# Side-chain swaps in a nanobody designed against a DUF4160 domain-containing protein

The target was a DUF4160 domain-containing protein from Desulfovibrionaceae.

Target sequence: MGTIKRFGKVRLAVFGGEHGRAHFHLAGPGFQCSLDLETLEMLASDAPPAVLRQVREWARANHDVIMAAWEEWNE

Starting nanobody, numbered sequentially along the chain: QVQLVESGGGLVQPGGSLRLSCAASRSLSDFSLIGWYRQAPGKERESVASHIRGRSIYYADSVKGRFTISRDNAKNTVYLQMNSLKPEDTAVYYCTTLMRGYPPQSWGQGTQVTVSS

Every structure and outcome described here was computed, and none rests on a binding measurement.

## 1. Y58S

In the starting design, which served as the first baseline, Tyr58 of the binder's CDR2 lay against target His63, Asp64 and Met67. Swapping it for serine was predicted to be severely damaging. The variant could not be placed reliably on the target, probably because serine is too small to cover the helix surface that the ring had covered.

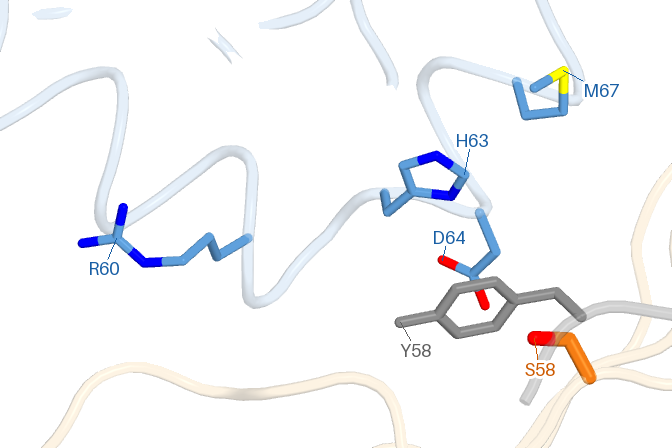
Y58S is shown with the old side chain in gray, the new one in orange, and target Arg60, His63, Asp64 and Met67 in blue. Each close-up shows one of several predicted models, with close polar atoms joined by dashes; the description keeps to bonds found in a majority of the models.

## 2. G54F + Y58K

Both swaps fell in CDR2, where Gly54 only grazed target Glu71 and Tyr58 covered target His63, Asp64 and Met67. The variant ranked far worse than the baseline. No dependable binding mode emerged. A flexible, charged lysine may be a poor substitute for a flat ring, although its effect could not be separated from that of G54F.

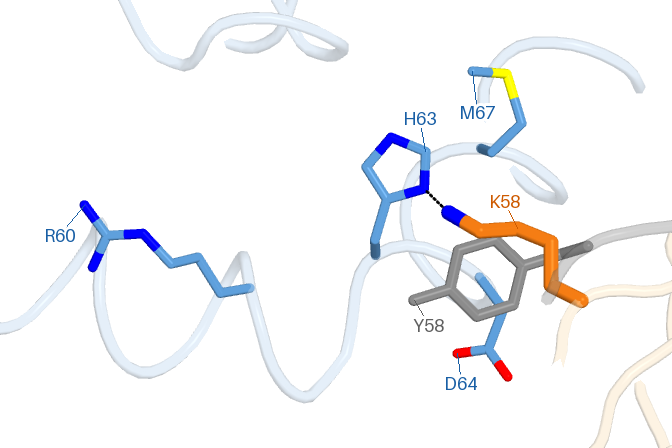
Y58K is shown with target Arg60, His63, Asp64 and Met67.

## 3. I52F + Q105D

Binder Ile52, in CDR2, sat against target Asp64, Met67 and Ala68, while Gln105, in CDR3, made marginal contact with target Val65. With phenylalanine and aspartate in their places, predicted affinity decreased sharply. The complex could no longer be modelled with confidence. The ring may have crowded the helix, or the added negative charge may have suited this acidic surface poorly.

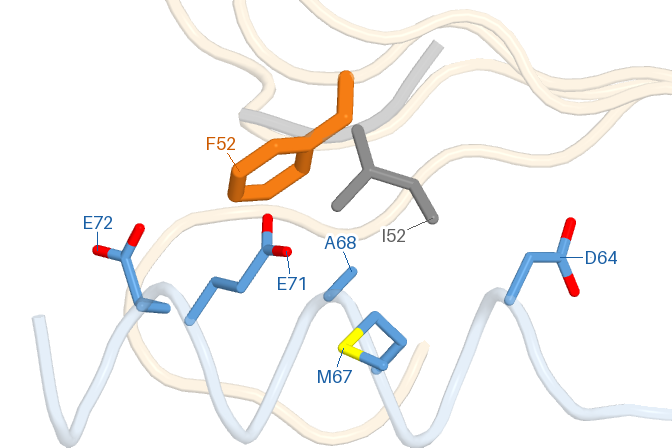
I52F is shown with target Asp64, Met67, Ala68, Glu71 and Glu72.

## 4. Q105F

Binder Gln105, at the fringe of the interface near target Val65, was replaced by phenylalanine. This single swap was predicted to be highly damaging, and it left the nanobody without a well-defined position on the target. The faint original contact did not explain so large an effect.

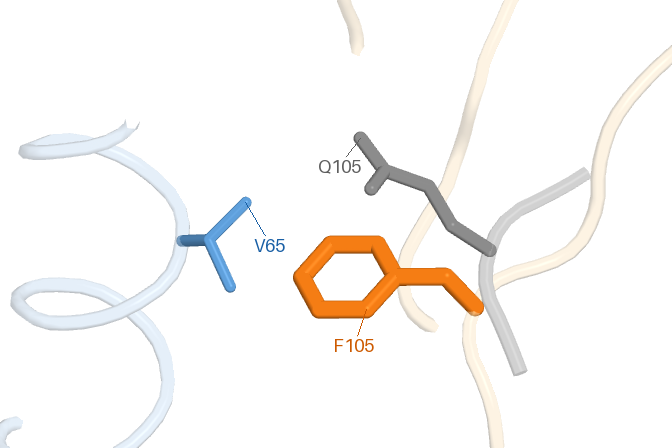
Q105F is shown with target Val65.

## 5. S50D + I52F

In CDR2, Ser50 rested against target Asp64 and hydrogen-bonded to it, and Ile52 touched target Asp64, Met67 and Ala68. The double swap ranked far below the baseline and gave no trustworthy complex. An aspartate at position 50 would face another carboxylate, making repulsion a plausible cause, but the bulk of Phe52 could also have contributed.

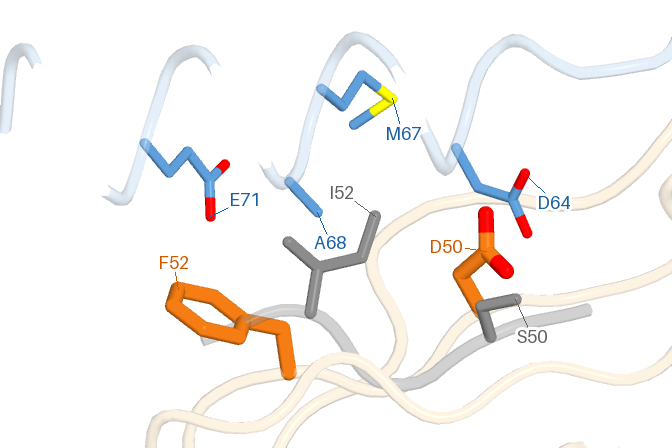
S50D + I52F is shown laid onto the baseline's pose, with target Asp64, Met67, Ala68 and Glu71.

## 6. S50T

Threonine replaced binder Ser50, a hydrogen-bond partner of target Asp64, keeping the hydroxyl and adding a methyl group. A large decrease in predicted affinity followed, and the binding geometry became uncertain. Binder Tyr37 and Ser47 also hydrogen-bonded to Asp64 in the baseline, so this closely packed cluster may have had no room for a branched side chain.

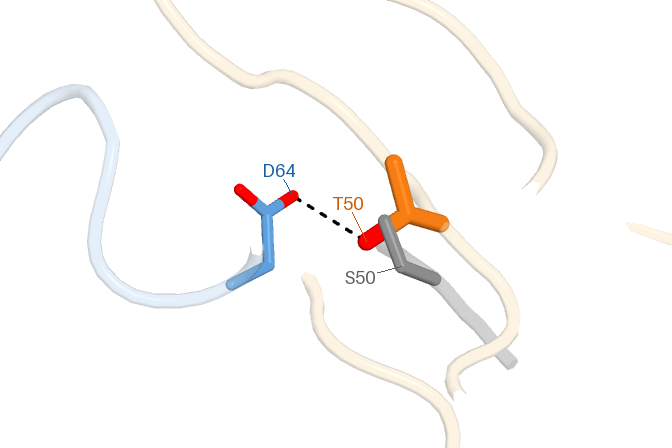
S50T is shown with target Asp64.

## 7. G54Y

Gly54 of CDR2, which just reached target Glu71, became tyrosine. The swap was predicted to be tolerated, ranking about level with the baseline, and was not carried forward. The new ring lay against Glu71, and binder Arg55 gained a salt bridge to target Glu75. These contacts may have been too exposed to solvent to add much.

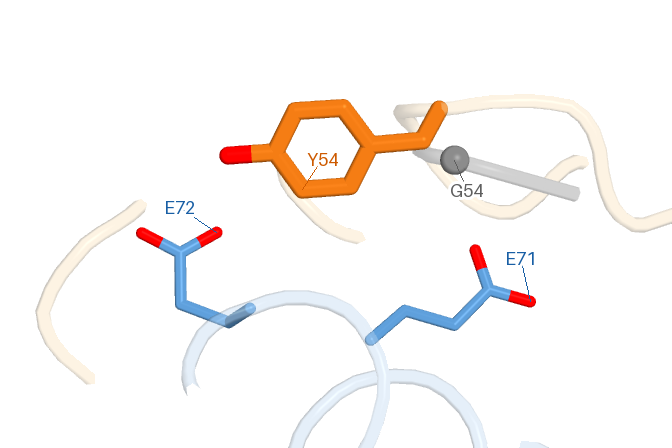
G54Y is shown with target Glu71 and Glu72.

## 8. L98Y

Tyrosine was introduced in place of CDR3 Leu98, which made a hydrophobic contact with target Val65. The variant ranked worse than the baseline. Its placement was too uncertain to assign new contacts, but a long ring with a polar tip probably fitted beside the valine less well than a compact aliphatic group.

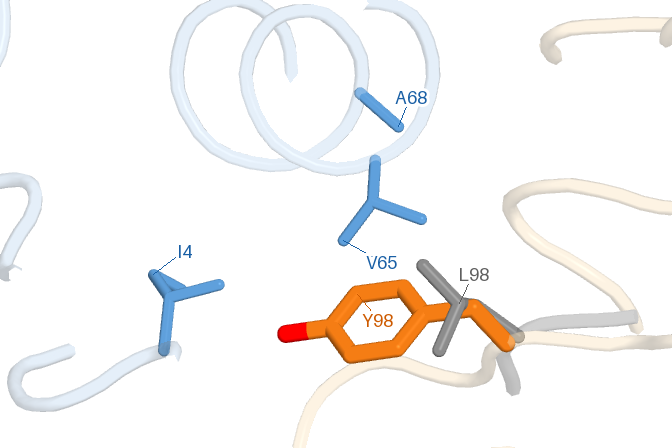
L98Y is shown with target Ile4, Val65 and Ala68.

## 9. S32Y + Y58N

Ser32 of CDR1 brushed target Ala68 and Glu72, and binder Tyr58 leaned on target His63, Asp64 and Met67. Changing both was predicted to be very damaging. No convincing docked arrangement remained. Loss of the ring at position 58 could have been enough, as Y58S suggested, so the effect of Tyr32 stayed unresolved.

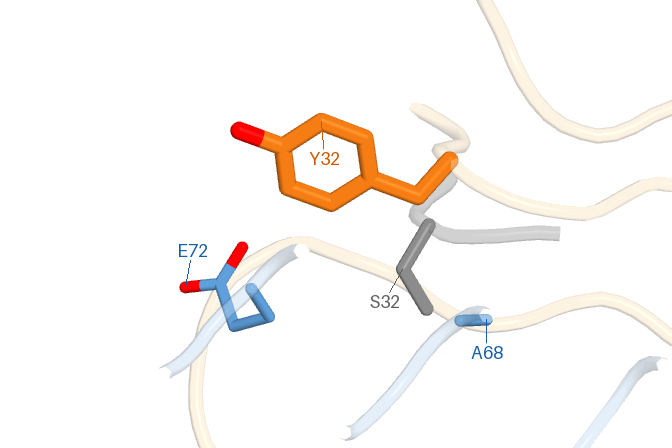
S32Y is shown with target Ala68 and Glu72.

## 10. F31L + P103T

This variant altered Phe31 in CDR1 and Pro103 in CDR3, neither of which touched the target consistently. Predicted affinity was essentially unchanged, and the baseline was retained. Leu31 and Thr103 also formed no lasting contacts. Binder Tyr102 came to rest on target Gly2, perhaps through a shift in CDR3, without evident benefit.

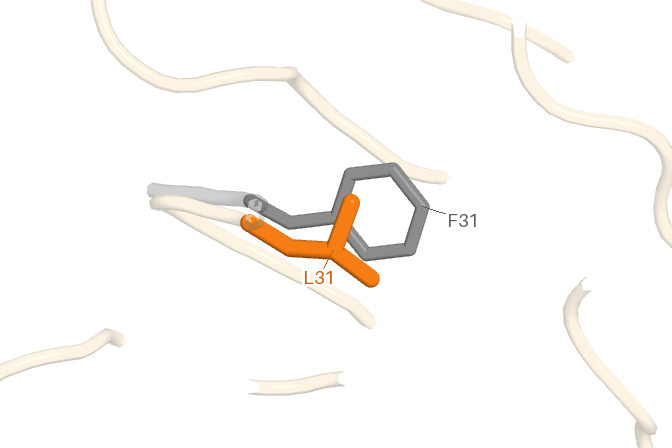
F31L is shown, with no target residue near enough to draw.

## 11. I52N

Asparagine replaced binder Ile52, which had been nestled against target Asp64, Met67 and Ala68. The result ranked far worse, with no reliable fit to the target. Because the two side chains are of broadly similar size, the likely problem was a polar amide facing the nonpolar methionine and alanine.

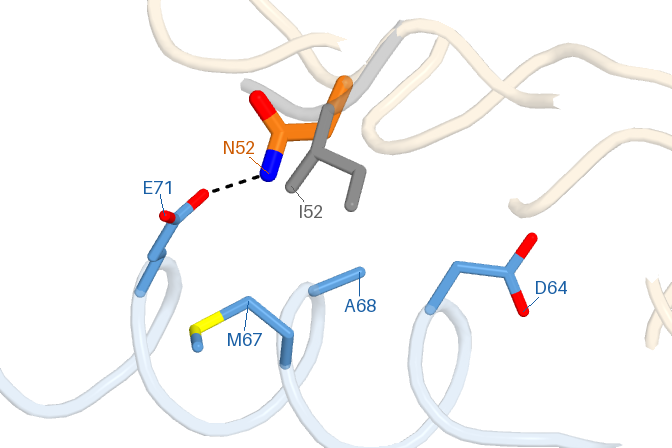
I52N is shown with target Asp64, Met67, Ala68 and Glu71.

## 12. M99L + P103T

Met99 and Pro103, CDR3 residues without persistent target contacts, became leucine and threonine. The pair was predicted to be advantageous and became the new baseline. Neither new residue engaged the target, so direct contacts did not explain the gain, and an altered loop conformation was one possibility. P103T had brought no gain alongside F31L, but neither of the present swaps was tested alone.

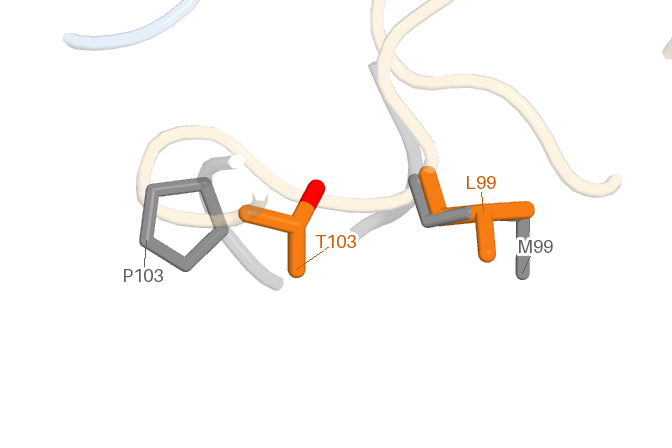
M99L + P103T is shown, with no target residue near enough to draw.

## 13. P104E

On the new baseline, glutamate replaced CDR3 Pro104, which had no stable contact with the target. Predicted affinity decreased. Glu104 did not engage the target either, but binder Leu98 lost its contact with target Val65 while binder Gln105 gained one. The rigid proline may have helped to hold the loop in a shape that presented Leu98 to the helix.

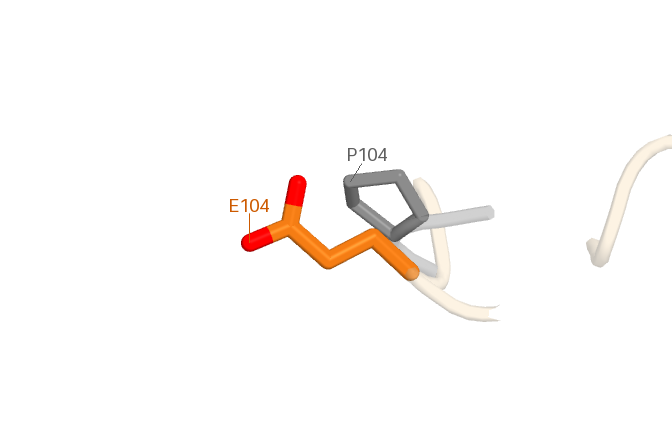
P104E is shown, with no target residue near enough to draw.

## 14. L33F + G101S

Leu33 of CDR1 fitted against target Asp64, Val65 and Ala68, and Gly101 of CDR3 made a backbone hydrogen bond to target Glu72. Together, the swaps were predicted to be strongly damaging. The variant had no credible bound position. Phenylalanine may have overfilled a central site, or serine may have disfavored a backbone shape open to glycine.

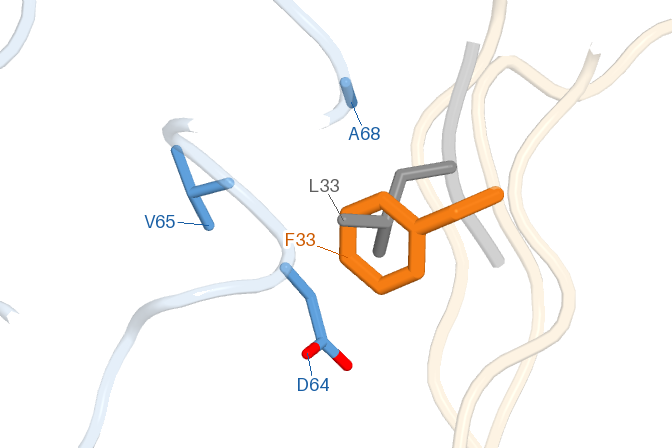
L33F is shown with target Asp64, Val65 and Ala68.

## 15. S32A + L98I

Binder Ser32, lightly touching target Ala68, became alanine, and binder Leu98, against target Val65, became isoleucine. This variant ranked better, and both swaps were carried forward.

Ala32 now contacted target Glu72, and Ile98 stayed on Val65. Binder Arg53 and Arg100 formed salt bridges to Glu72, and binder Tyr102 hydrogen-bonded to the backbone of Val65, although binder Tyr37 lost its packing against target Asp64. The two modest changes may have let the loops settle closer to the helix, but their contributions could not be separated.

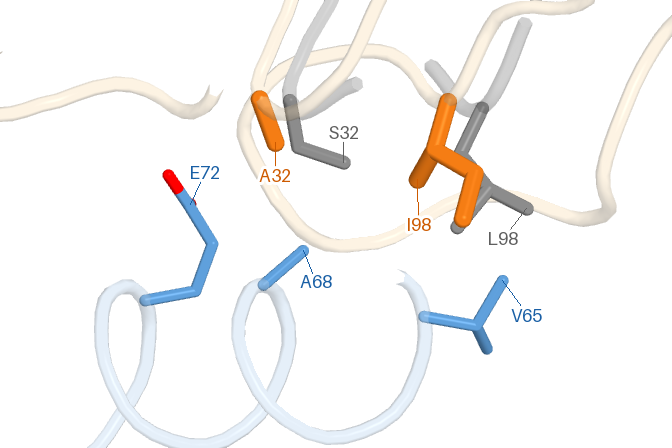
S32A + L98I is shown with target Val65, Ala68 and Glu72.

## 16. Y58V + Y102R

In this baseline, binder Tyr58 touched target His63 and Asp64. Tyr102 of CDR3 lay among target Ile4, Ala68, Ala69 and Trp73 and hydrogen-bonded to the backbone of target Val65. Replacing both tyrosines decreased predicted affinity steeply.

Val58 only skimmed the helix, and Arg102 found no lasting partner. Binder Ala32 and Arg53 lost their contacts with target Glu72, although binder Tyr37 regained its packing against Asp64. Valine was probably too short, and arginine ill suited to a largely hydrophobic patch.

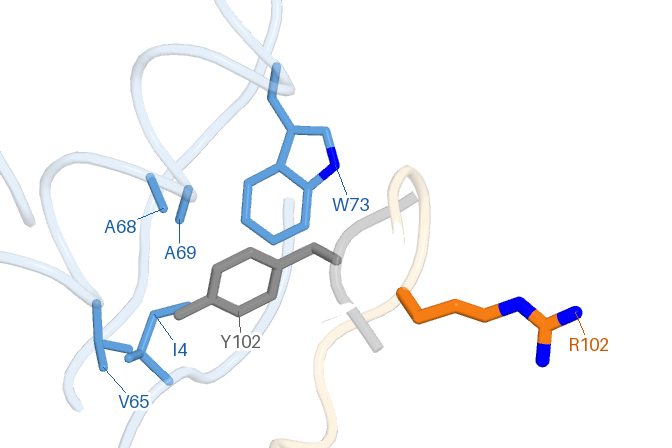
Y102R is shown with target Ile4, Val65, Ala68, Ala69 and Trp73.

## 17. Y58D + R100S

Aspartate replaced binder Tyr58, next to target His63 and Asp64, and serine replaced binder Arg100, which formed a salt bridge with target Glu72. The variant ranked far worse and could not be docked with any certainty. Besides removing a ring and an ion pair, the swaps made the binder more negative, which probably disfavored its approach to an acidic helix.

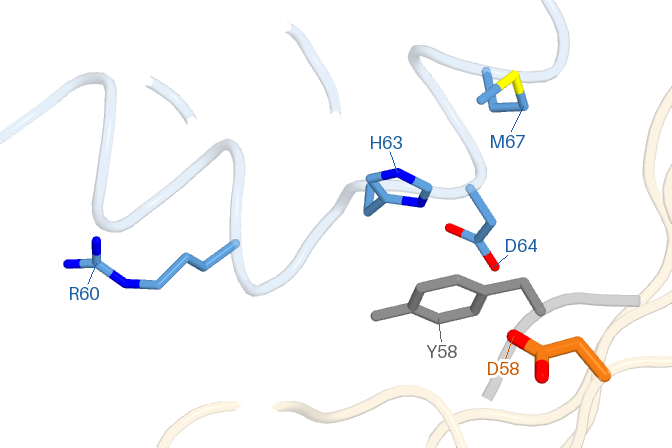
Y58D is shown with target Arg60, His63, Asp64 and Met67.

## 18. S56G

Ser56 of CDR2, in glancing contact with target Glu71, was trimmed to glycine. Predicted affinity increased, and the variant became the baseline. Gly56 made no consistent contact itself, but its neighbor Arg55 gained a salt bridge to target Glu38 and lay along target Met67. Binder Tyr37 again packed against target Asp64. Glycine's backbone freedom may have allowed a turn that positioned Arg55 better.

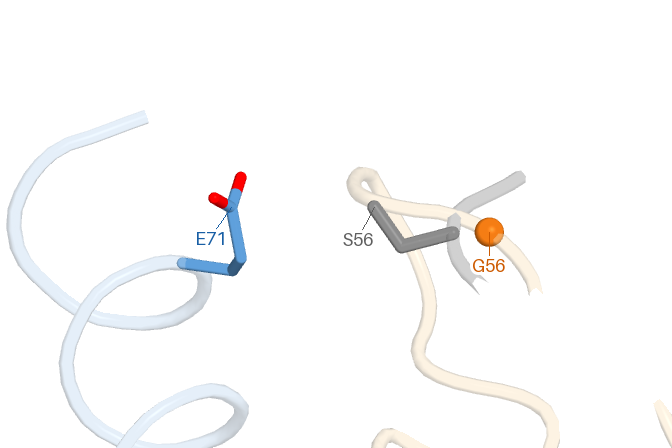
S56G is shown with target Glu71.

## 19. S50K + Y58A

Lysine replaced binder Ser50, hydrogen-bonded to target Asp64, and alanine replaced binder Tyr58, which spanned target His63, Asp64 and Met67. The combination was predicted to be severely damaging and yielded no dependable complex. Although lysine can pair with aspartate, it was probably too large for this site, and removal of the ring could itself have accounted for the decrease.

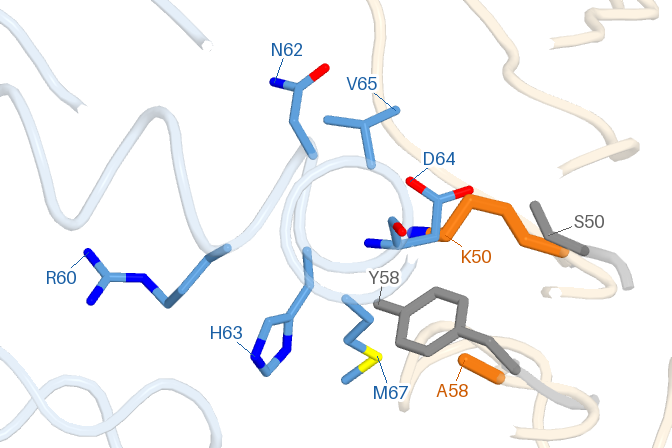
S50K + Y58A is shown laid onto the baseline's pose, with target Arg60, Asn62, His63, Asp64, Val65 and Met67.

## The best design and what the predictions favor

The best design was variant 18, which carried S32A + S56G + L98I + M99L + P103T. It ranked far better than the starting nanobody, and its interface was predicted with confidence.

Final sequence: QVQLVESGGGLVQPGGSLRLSCAASRSLSDFALIGWYRQAPGKERESVASHIRGRGIYYADSVKGRFTISRDNAKNTVYLQMNSLKPEDTAVYYCTTILRGYTPQSWGQGTQVTVSS

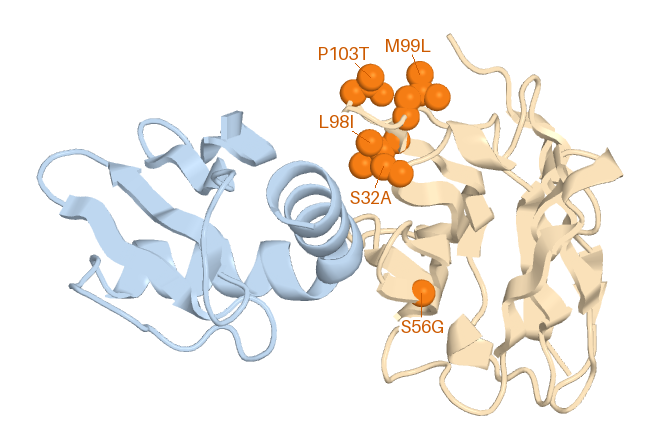
The final complex is shown with the target in pale blue, the binder in pale orange and the side chains that differ from the start as orange spheres.

The predictions favor a binder that follows the target's helical stretch from Arg60 to Trp73 and surrounds target Asp64 with neutral hydrogen-bond partners. Framework Tyr37 and Ser47 and CDR2 Ser50 fill that role, with Ser47 also bonding backbone to backbone with target Ala61. Around this polar core, they favor aliphatic side chains at binder positions 33, 52 and 98, which together cover target Val65, Met67 and Ala68. Tyrosines flank the core, with binder Tyr58 over target His63 and Met67 and binder Tyr102 on the patch around target Ile4, Ala69 and Trp73.

At the margins, the favored arrangement has binder Arg55 paired with target Glu38, and binder Ala32 and the Gly101 backbone meeting target Glu72. The salt bridges to Glu72 came and went between models and appear less dependable. Gains came from modest loop swaps, several without direct contacts, and the predictions favor glycine at binder position 56 and proline at 104, probably for loop shape. They disfavor removing the ring at binder position 58, enlarging Ser50, making position 52 polar, and placing a bulky aromatic residue at 98 or 105.